The surface this nanobody covers is made of short strands, the loops beside them and the end of a helix, with exposed leucines and glycines set among charged side chains. It belongs to a 2Fe-2S iron-sulfur cluster binding domain-containing protein from Actinomycetes.

Target sequence: MAIVTVDPSGEEIYLPADQTVLGGLYAAGYAYTIGCRRGGCGVCKVDLLEGGVTYDHPVADDVLSREERQEGVCLTCRAVPDGDITVRFRSGSLRLVQPLLRSLNEKSRLQAAASAPQPKE

Starting nanobody: QVQLQESGGGLVQTGGSLRLSCKASGRTSSIARMAWSRQAPGKQREFVASISWILGRAYYSGSVKGRFTVSRDNAKETVYLQMNDLKPEDSAVYYCAAISLTYSESYYEYKFYWGRGTQVTVSS

Backbone model:
């Protein structure tokens, strides 16, 4: 499990274990701008500002270039957090579409915060 | 492995300035980004600032933007946090962190490493 913090807004979103960043945002009631369905908008890419991720499958260089990897760009549709992370969206916007899911996610986040913090690696 | 050592913490009065340093060692050629975070007593750890290693692109949390400046010296393998106009709410243990790009077989990942932290106390 992990807390994903969205910079600069400060939104803190609880992710269950083994959830991709994008999948977790959807489960918490958020969506990206709907009009970008063809992959050219960069909606899946964010700057990873803090924390680590793993990818569940290989990522091709034409999808995420070596230069982007060296700059810490994260492919949210494939990246699984390894502990808490902080991300900043490169383009597009995050829109709350399901407030009940957000409220449930906030309860889960607060319950997780009441227990011991995630240990350092 | 990347090891991180913070320094420069201390006691300072409201309105004052302090400069933190973080020396990286080990497999530093794989570092993609360096970051600062902080944790005050009774609060969760929060992001402060991040800087990309090669291009030097900096990002700041809203709470410190305009007051703090992150910078790096690649030759010394060191990142700095210049903290100006300090406020009592800036009091915390400040942690340096590194995001390291690693490869295994057919994929890559970002590994995250923490320092031990340095205490900053801002008195009113």
């Amino acid at each position: 499990m992990a807390i994903v913090t969205v910079d600069p807004s400060g939104e803190e979103i609880y992710l269950p274990a083994d959830q991709t960043v994008l999948g977790g945002l959807y489960a918490a009631g958020y969506a990206y701008t709907i009009g970008c369905r063809r992959g050219g908008c960069g909606v899946c890419k964010v700057d990873l500002l803090e924390g680590g991720v793993t990818y569940d499958h290989p990522v091709a260089d034409d999808v995420l270039s070596r230069e982007e990897r060296q700059e810490g760009v994260c492919l949210t549709c494939r990246a699984v957090p390894d502990g808490d992370i902080t991300v900043r969206f490169r383009s597009g916007s995050l829109r709350l579409v399901q407030p009940l899911l957000r409220s449930l996610n906030e309860k889960s986040r607060l319950q997780a915060a009441a227990s011991a913090p995630q240990p350092k690696e | 492995q990347v090891q991180l050592q913070e320094s420069g913490g201390g006691l300072v009065q409201t309105g004052g300035s302090l400069r933190l340093s973080c020396k990286a060692s080990g497999r530093t050629s794989s570092i993609a980004r360096m970051a600062w975070s902080r944790q005050a007593p009774g609060k969760q750890r929060e992001f402060v600032a991040s800087i990309s290693w090669i291009l030097g692109r900096a990002y700041y949390s809203g709470s410190v933007k305009g007051r703090f400046t992150v910078s790096r010296d690649n030759a010394k393998e060191t990142v700095y946090l210049q903290m100006n106009d300090l406020k009592p709410e800036d009091s915390a243990v400040y942690y340096c962190a590194a995001i390291s790009l690693t490869y295994s077989e057919s994929y890559y990942e970002y590994k995250f490493y923490w320092g031990r932290g340095t205490q900053v106390t801002v008195s009113s």

Numbering runs sequentially along each chain, without an antibody scheme. Every structure here, and every gain, loss or tie, is a computational estimate rather than a measurement.

At the start, the binder's framework residues S37 and F47 meet the target strand carrying L49 and E50. CDR1 and CDR2 reach target Q70 and E71 on the helix, with binder R33 hydrogen bonding to the backbone of both strand and helix. CDR3 lies along the target loop around V53 and Y55 and against target R69. Each variant adds mutations to the parent, meaning the best binder design so far.

What happens when S52N, I99T and E109R are made together? The variant comes out behind in the prediction. In the parent, S52 hydrogen bonds to target E71, I99 rests on target L48, L49 and E50, and E109 touches target T54. The variant cannot be placed reliably on the target, so its contacts offer no explanation.

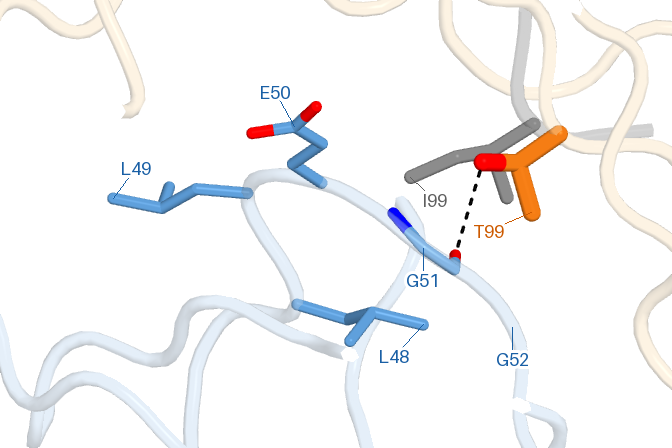
Binder I99T beside target L48 to G52, with the old side chain in gray, the new one in orange and target residues in blue. Each close-up shows one of several predicted models, with close polar atoms joined by dashes; only those that persist from model to model count as bonds in the text.

How do L101F, E109A and Y110G fare? They are strongly disfavored by the calculation, and no trustworthy binding arrangement emerges. The parent's Y110 nestles among target L48, V53, R69, G72 and V73 and hydrogen bonds to the backbone there. Glycine would leave that site empty, a plausible cost, although the binder's contacts from L101 to target R69 and from E109 to target T54 are also at stake.

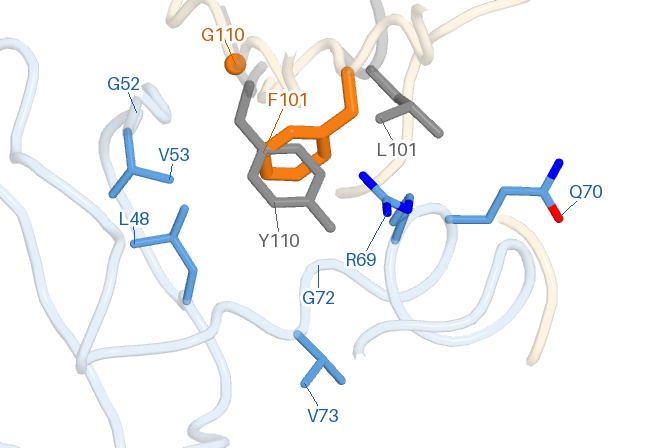
Binder Y110G and L101F, with target residues including L48, V53, R69 and Q70.

What about S52N with Y107V and F112T? This variant falls far behind, with an uncertain position on the target. The parent's Y107 only grazes target Y55 and P58, while its F112 covers target E50 and G51. Smaller side chains may give up useful surface, or asparagine may upset the bond to target E71; the effects cannot be separated.

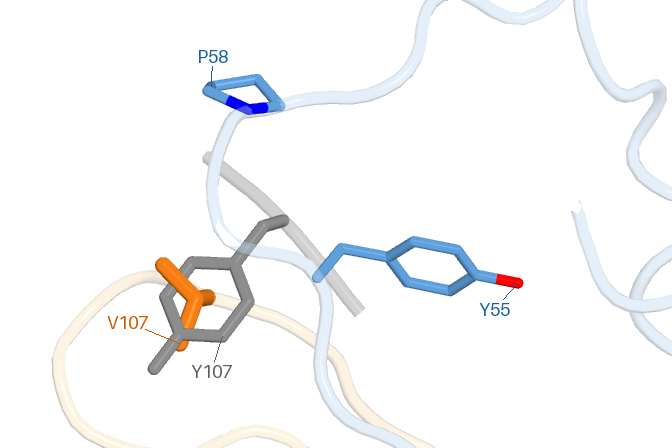
Binder Y107V near target Y55 and P58, with the variant laid onto the parent's pose.

Where do Y110H and F112P leave the design? It comes out ahead in the prediction and becomes the parent. Binder H110 keeps the backbone pairing with target V53, the hydrogen bond to the backbone of target R69 and the contact with target L48 and G72, while letting go of V73. Binder P112 lies over target G51 and G52, and framework W114 now reaches target E50, which the phenylalanine used to touch.

Glycines leave their backbone exposed, so a compact proline ring may fit well against them while stiffening CDR3. Neither mutation is tested alone, however, and the credit belongs to the pair.

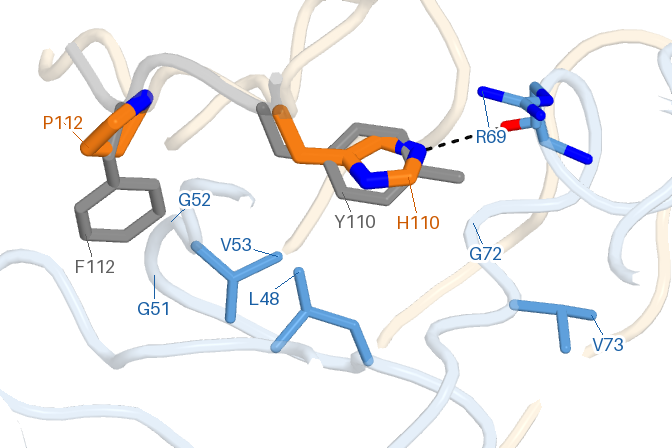
Binder Y110H and F112P, with target residues including G51, G52, V53 and R69.

How does this parent respond to I31L and I99R? The calculation disfavors them heavily and yields no dependable complex. Binder I31 bonds to target Q70 through its backbone, which leucine could in principle still do. Binder I99 sits against target L48 and E50, where a long, charged arginine may lack room despite the nearby glutamate.

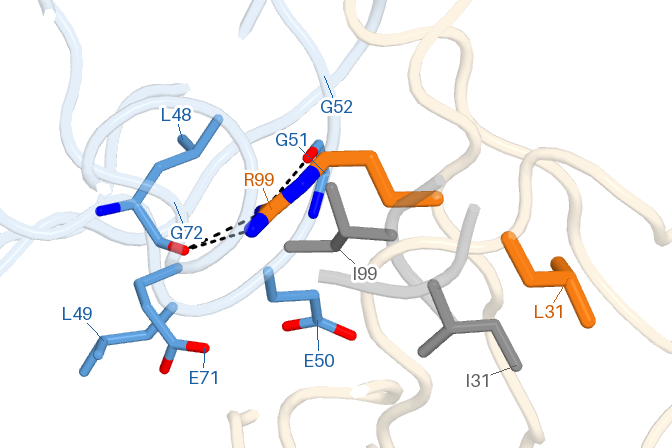
Binder I99R and I31L, with target L48 to G52, E71 and G72.

What follows from S52Y, R57N and E109D? The variant lands far behind in the prediction, without a settled binding position. Binder R57 lies near target R90, so removing its positive charge could ease repulsion. Any such benefit is hidden in a variant that also replaces the serine bonded to target E71 and shortens the glutamate touching target T54.

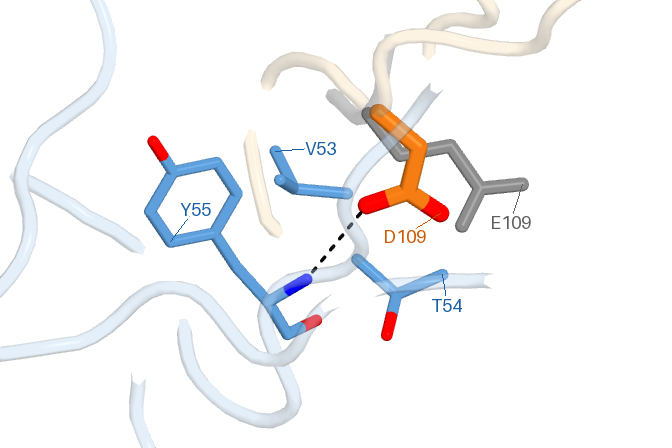
Binder E109D beside target V53, T54 and Y55.

And what does S52Y do alone? It too is strongly disfavored, again with no reliable placement. This mutation is therefore enough to cause a large loss by itself. Serine offers target E71 a hydroxyl close to the binder's backbone; tyrosine carries its hydroxyl beyond a bulky ring, which probably overshoots the partner and crowds the interface.

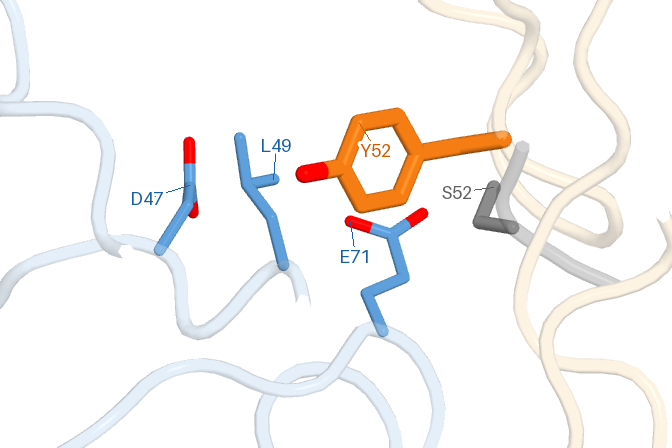
Binder S52Y with target D47, L49 and E71.

What is the effect of A32G, S50T and L101T? Together they come out far behind. Binder T50 holds target L49 just as serine does, but G32 only brushes target Q70 and T101 scarcely reaches target R69. The backbone hydrogen bonds from binder I31 to target Q70 and from binder L55 to target E71 disappear, as does the contact of binder Y107 with target P58. Although binder Y103 picks up target R69, the pattern suggests a looser modelled hold on the helix.

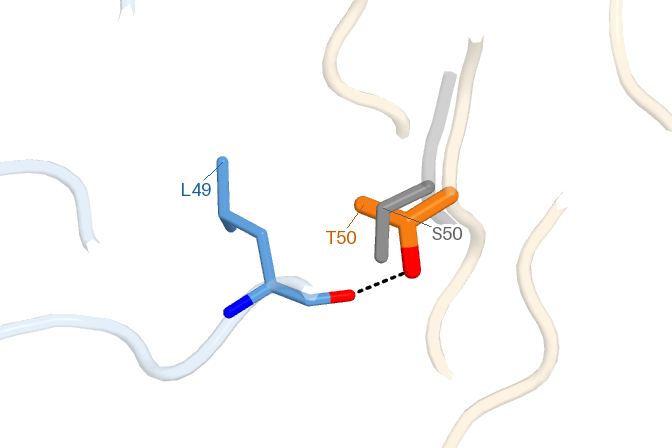
Binder S50T next to target L49.

What does Y108F, the removal of a hydroxyl, do? It is strongly favored by the calculation and is carried forward. In the parent, Y108 leans only on target R69, whereas F108 also settles against target Y55, V59 and L64. Nearby, binder L101 gains target Q70, and binder Y103 gains target R66 and R69. The likely reason is that this patch is largely nonpolar: burying a hydroxyl without a good partner is costly, and a plain ring avoids that cost.

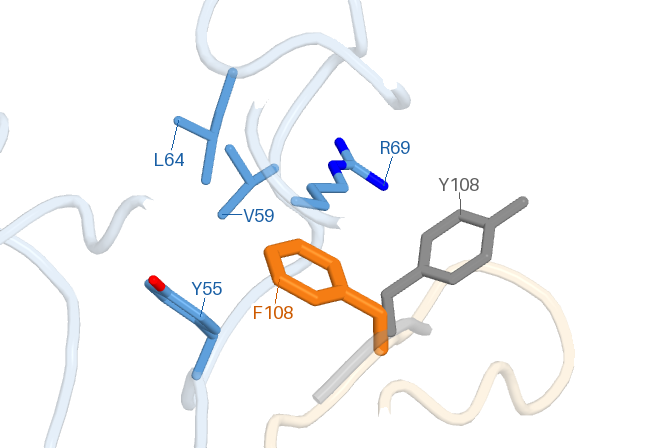
Binder Y108F among target Y55, V59, L64 and R69.

How do A35P and P112K compare with the new parent? They trail it by a wide margin, and the predicted complex is unreliable. Binder A35 touches target E50, and proline there could distort the binder's own strand. Lysine at 112 might seem suited to target D82 and D84 nearby, but it replaces the compact ring over target G51 and G52. Either mutation could be responsible.

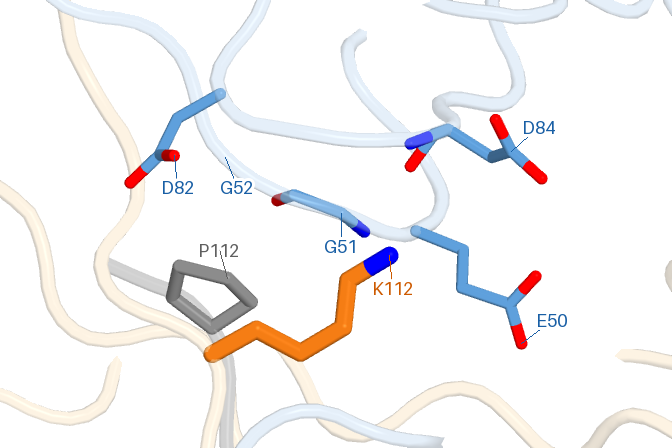
Binder P112K, laid onto the parent's pose, with target E50, G51, G52, D82 and D84.

What if L101P is paired with F108Y? The pair is sharply disfavored, leaving no credible pose to inspect. Tyrosine reverses the earlier gain at binder position 108, which probably explains part of the loss. Proline also removes the leucine lying against target R69 and Q70 and may bend CDR3 differently.

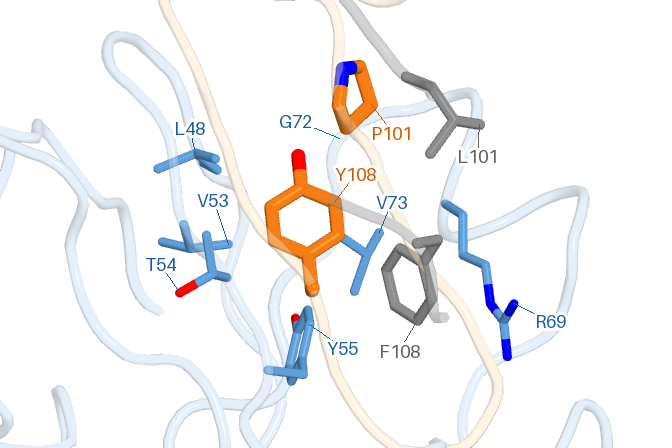
Binder F108Y and L101P, laid onto the parent's pose, with target residues including V53, Y55 and R69.

How does F108I fare? Isoleucine comes out behind in the prediction. It keeps target R69 but no longer reaches Y55, V59 or L64. Binder Y103 and H110 also lose their packing against target R69, and binder S106 leaves target P58. Being hydrophobic seems insufficient here, since a short, branched side chain does not span the patch.

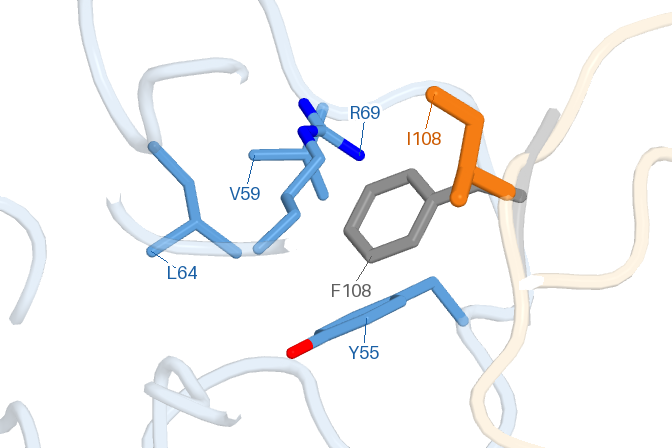
Binder F108I with target Y55, V59, L64 and R69.

And F108W, with its larger ring? The calculation disfavors it as well. Tryptophan retains target Y55, L64 and R69 but misses V59, while binder Y103 loses target R66 and R69 and binder R33 stops pressing against target E71. The extra bulk may shift the surrounding interface, so the parent keeps phenylalanine.

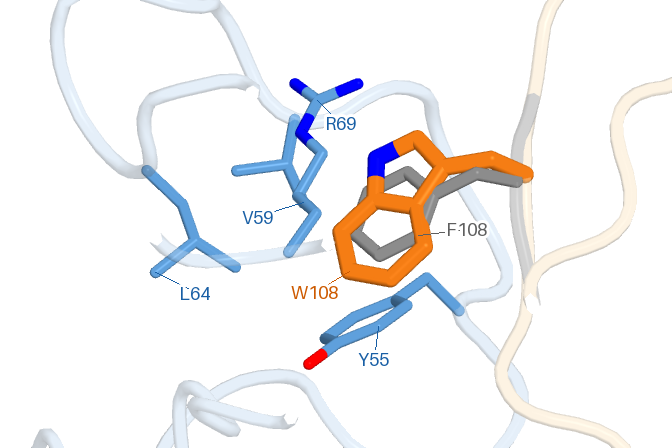
Binder F108W with target Y55, V59, L64 and R69.

What comes of R33P, Y59H and L101Q? This variant finishes far behind and cannot be positioned with confidence. The parent's R33 hydrogen bonds to the backbone of target L48 and E71, a bridge that proline cannot build. That is a plausible cause, but binder Y59, against target D47, L49 and R88, and binder L101, on the target helix, change at the same time.

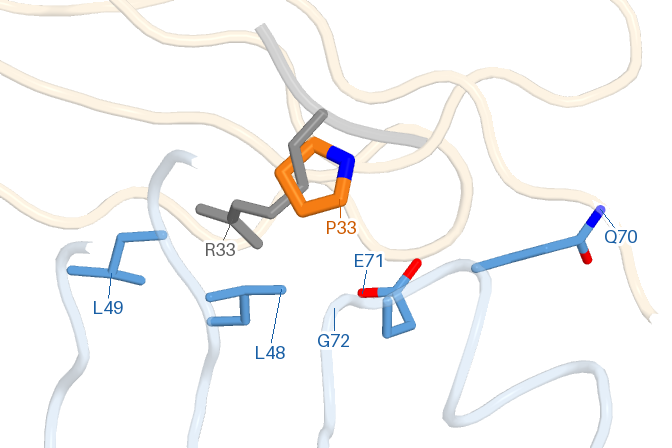
Binder R33P with target L48, L49, Q70, E71 and G72.

What does Y107N do? It comes out about level in the prediction, and the parent stays. The tyrosine's contact with target H57 and P58 gives way to a hydrogen bond with the backbone of target Y55. Elsewhere, binder Y60 loses its backbone bond to target R88, and some packing on target E71 and P58 goes too. The gain and the losses may roughly cancel.

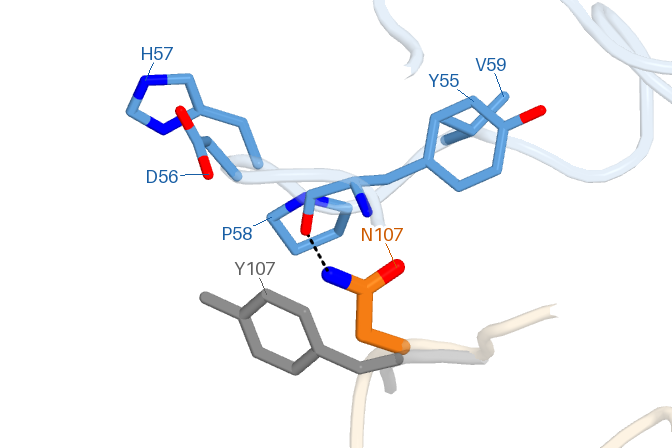
Binder Y107N beside the target loop from Y55 to V59.

How do S52T, L55K and I99T perform together? They are favored by the calculation, and the variant becomes the parent. Binder T52 preserves the hydrogen bond to target E71 and adds close contact with it. Binder K55 still lies against that glutamate, where a positive charge may help, although the backbone bond made by L55 is lost. Binder T99 trades isoleucine's contacts with target L48, E50 and G51 for a hydrogen bond to the G51 backbone.

Around them, binder R33 shifts its packing from target E71 to L48, and binder P112 reaches target D82. No single mutation can claim the gain. I99T also appears in a disfavored variant, with S52N and E109R, which shows why a group's outcome is a poor verdict on each member.

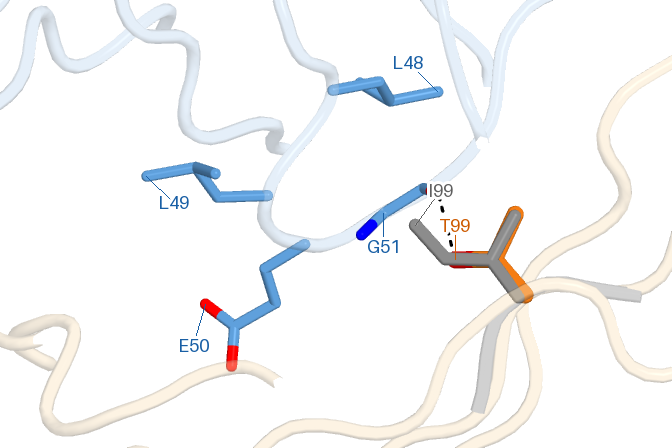
Binder I99T with target L48, L49, E50 and G51.

What difference does S106L make? The prediction is essentially unchanged, so serine is kept. Both side chains touch target P58, and the larger leucine finds no additional partner, which suggests that extra hydrophobic surface has little to do here.

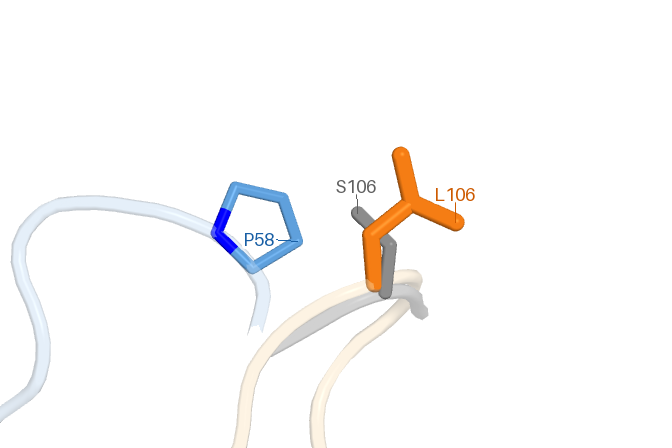
Binder S106L next to target P58.

The best design overall carries S52T, L55K, I99T, Y108F, Y110H and F112P. It comes out far ahead of the starting nanobody in the prediction, with a confidently modelled interface.

Final sequence: QVQLQESGGGLVQTGGSLRLSCKASGRTSSIARMAWSRQAPGKQREFVASITWIKGRAYYSGSVKGRFTVSRDNAKETVYLQMNDLKPEDSAVYYCAATSLTYSESYFEHKPYWGRGTQVTVSS

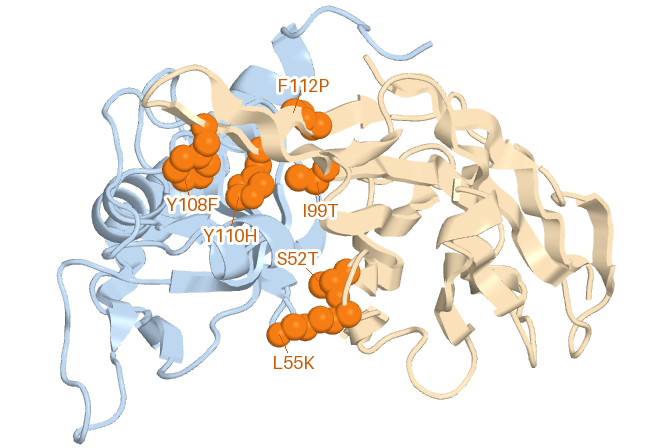
The whole final complex, with the target in pale blue, the binder in pale orange and side chains that differ from the start as orange spheres.

Against this target, the predictions most clearly favor phenylalanine at binder position 108, spanning target Y55, V59, L64 and R69; tyrosine, isoleucine and tryptophan all do less well. They also favor histidine at binder 110, paired through its backbone with target V53, together with proline at 112 over the target's glycines. Threonine at binder 52 and lysine at 55, both facing target E71, are favored as a set with threonine at 99, which bonds to the backbone of target G51.

The favored designs all retain binder R33 bridging strand and helix, binder F47, S50 and Y59 around target L49, and binder L101 on the helix, though none of these is tested alone. Binder positions 106 and 107 tolerate the substitutions tried. The predictions argue directly against a bulky tyrosine at binder 52. Less certainly, because the evidence comes from combined mutations, they argue against glycine at 110, long positive side chains at 99 or 112, and proline at 33, 35 or 101.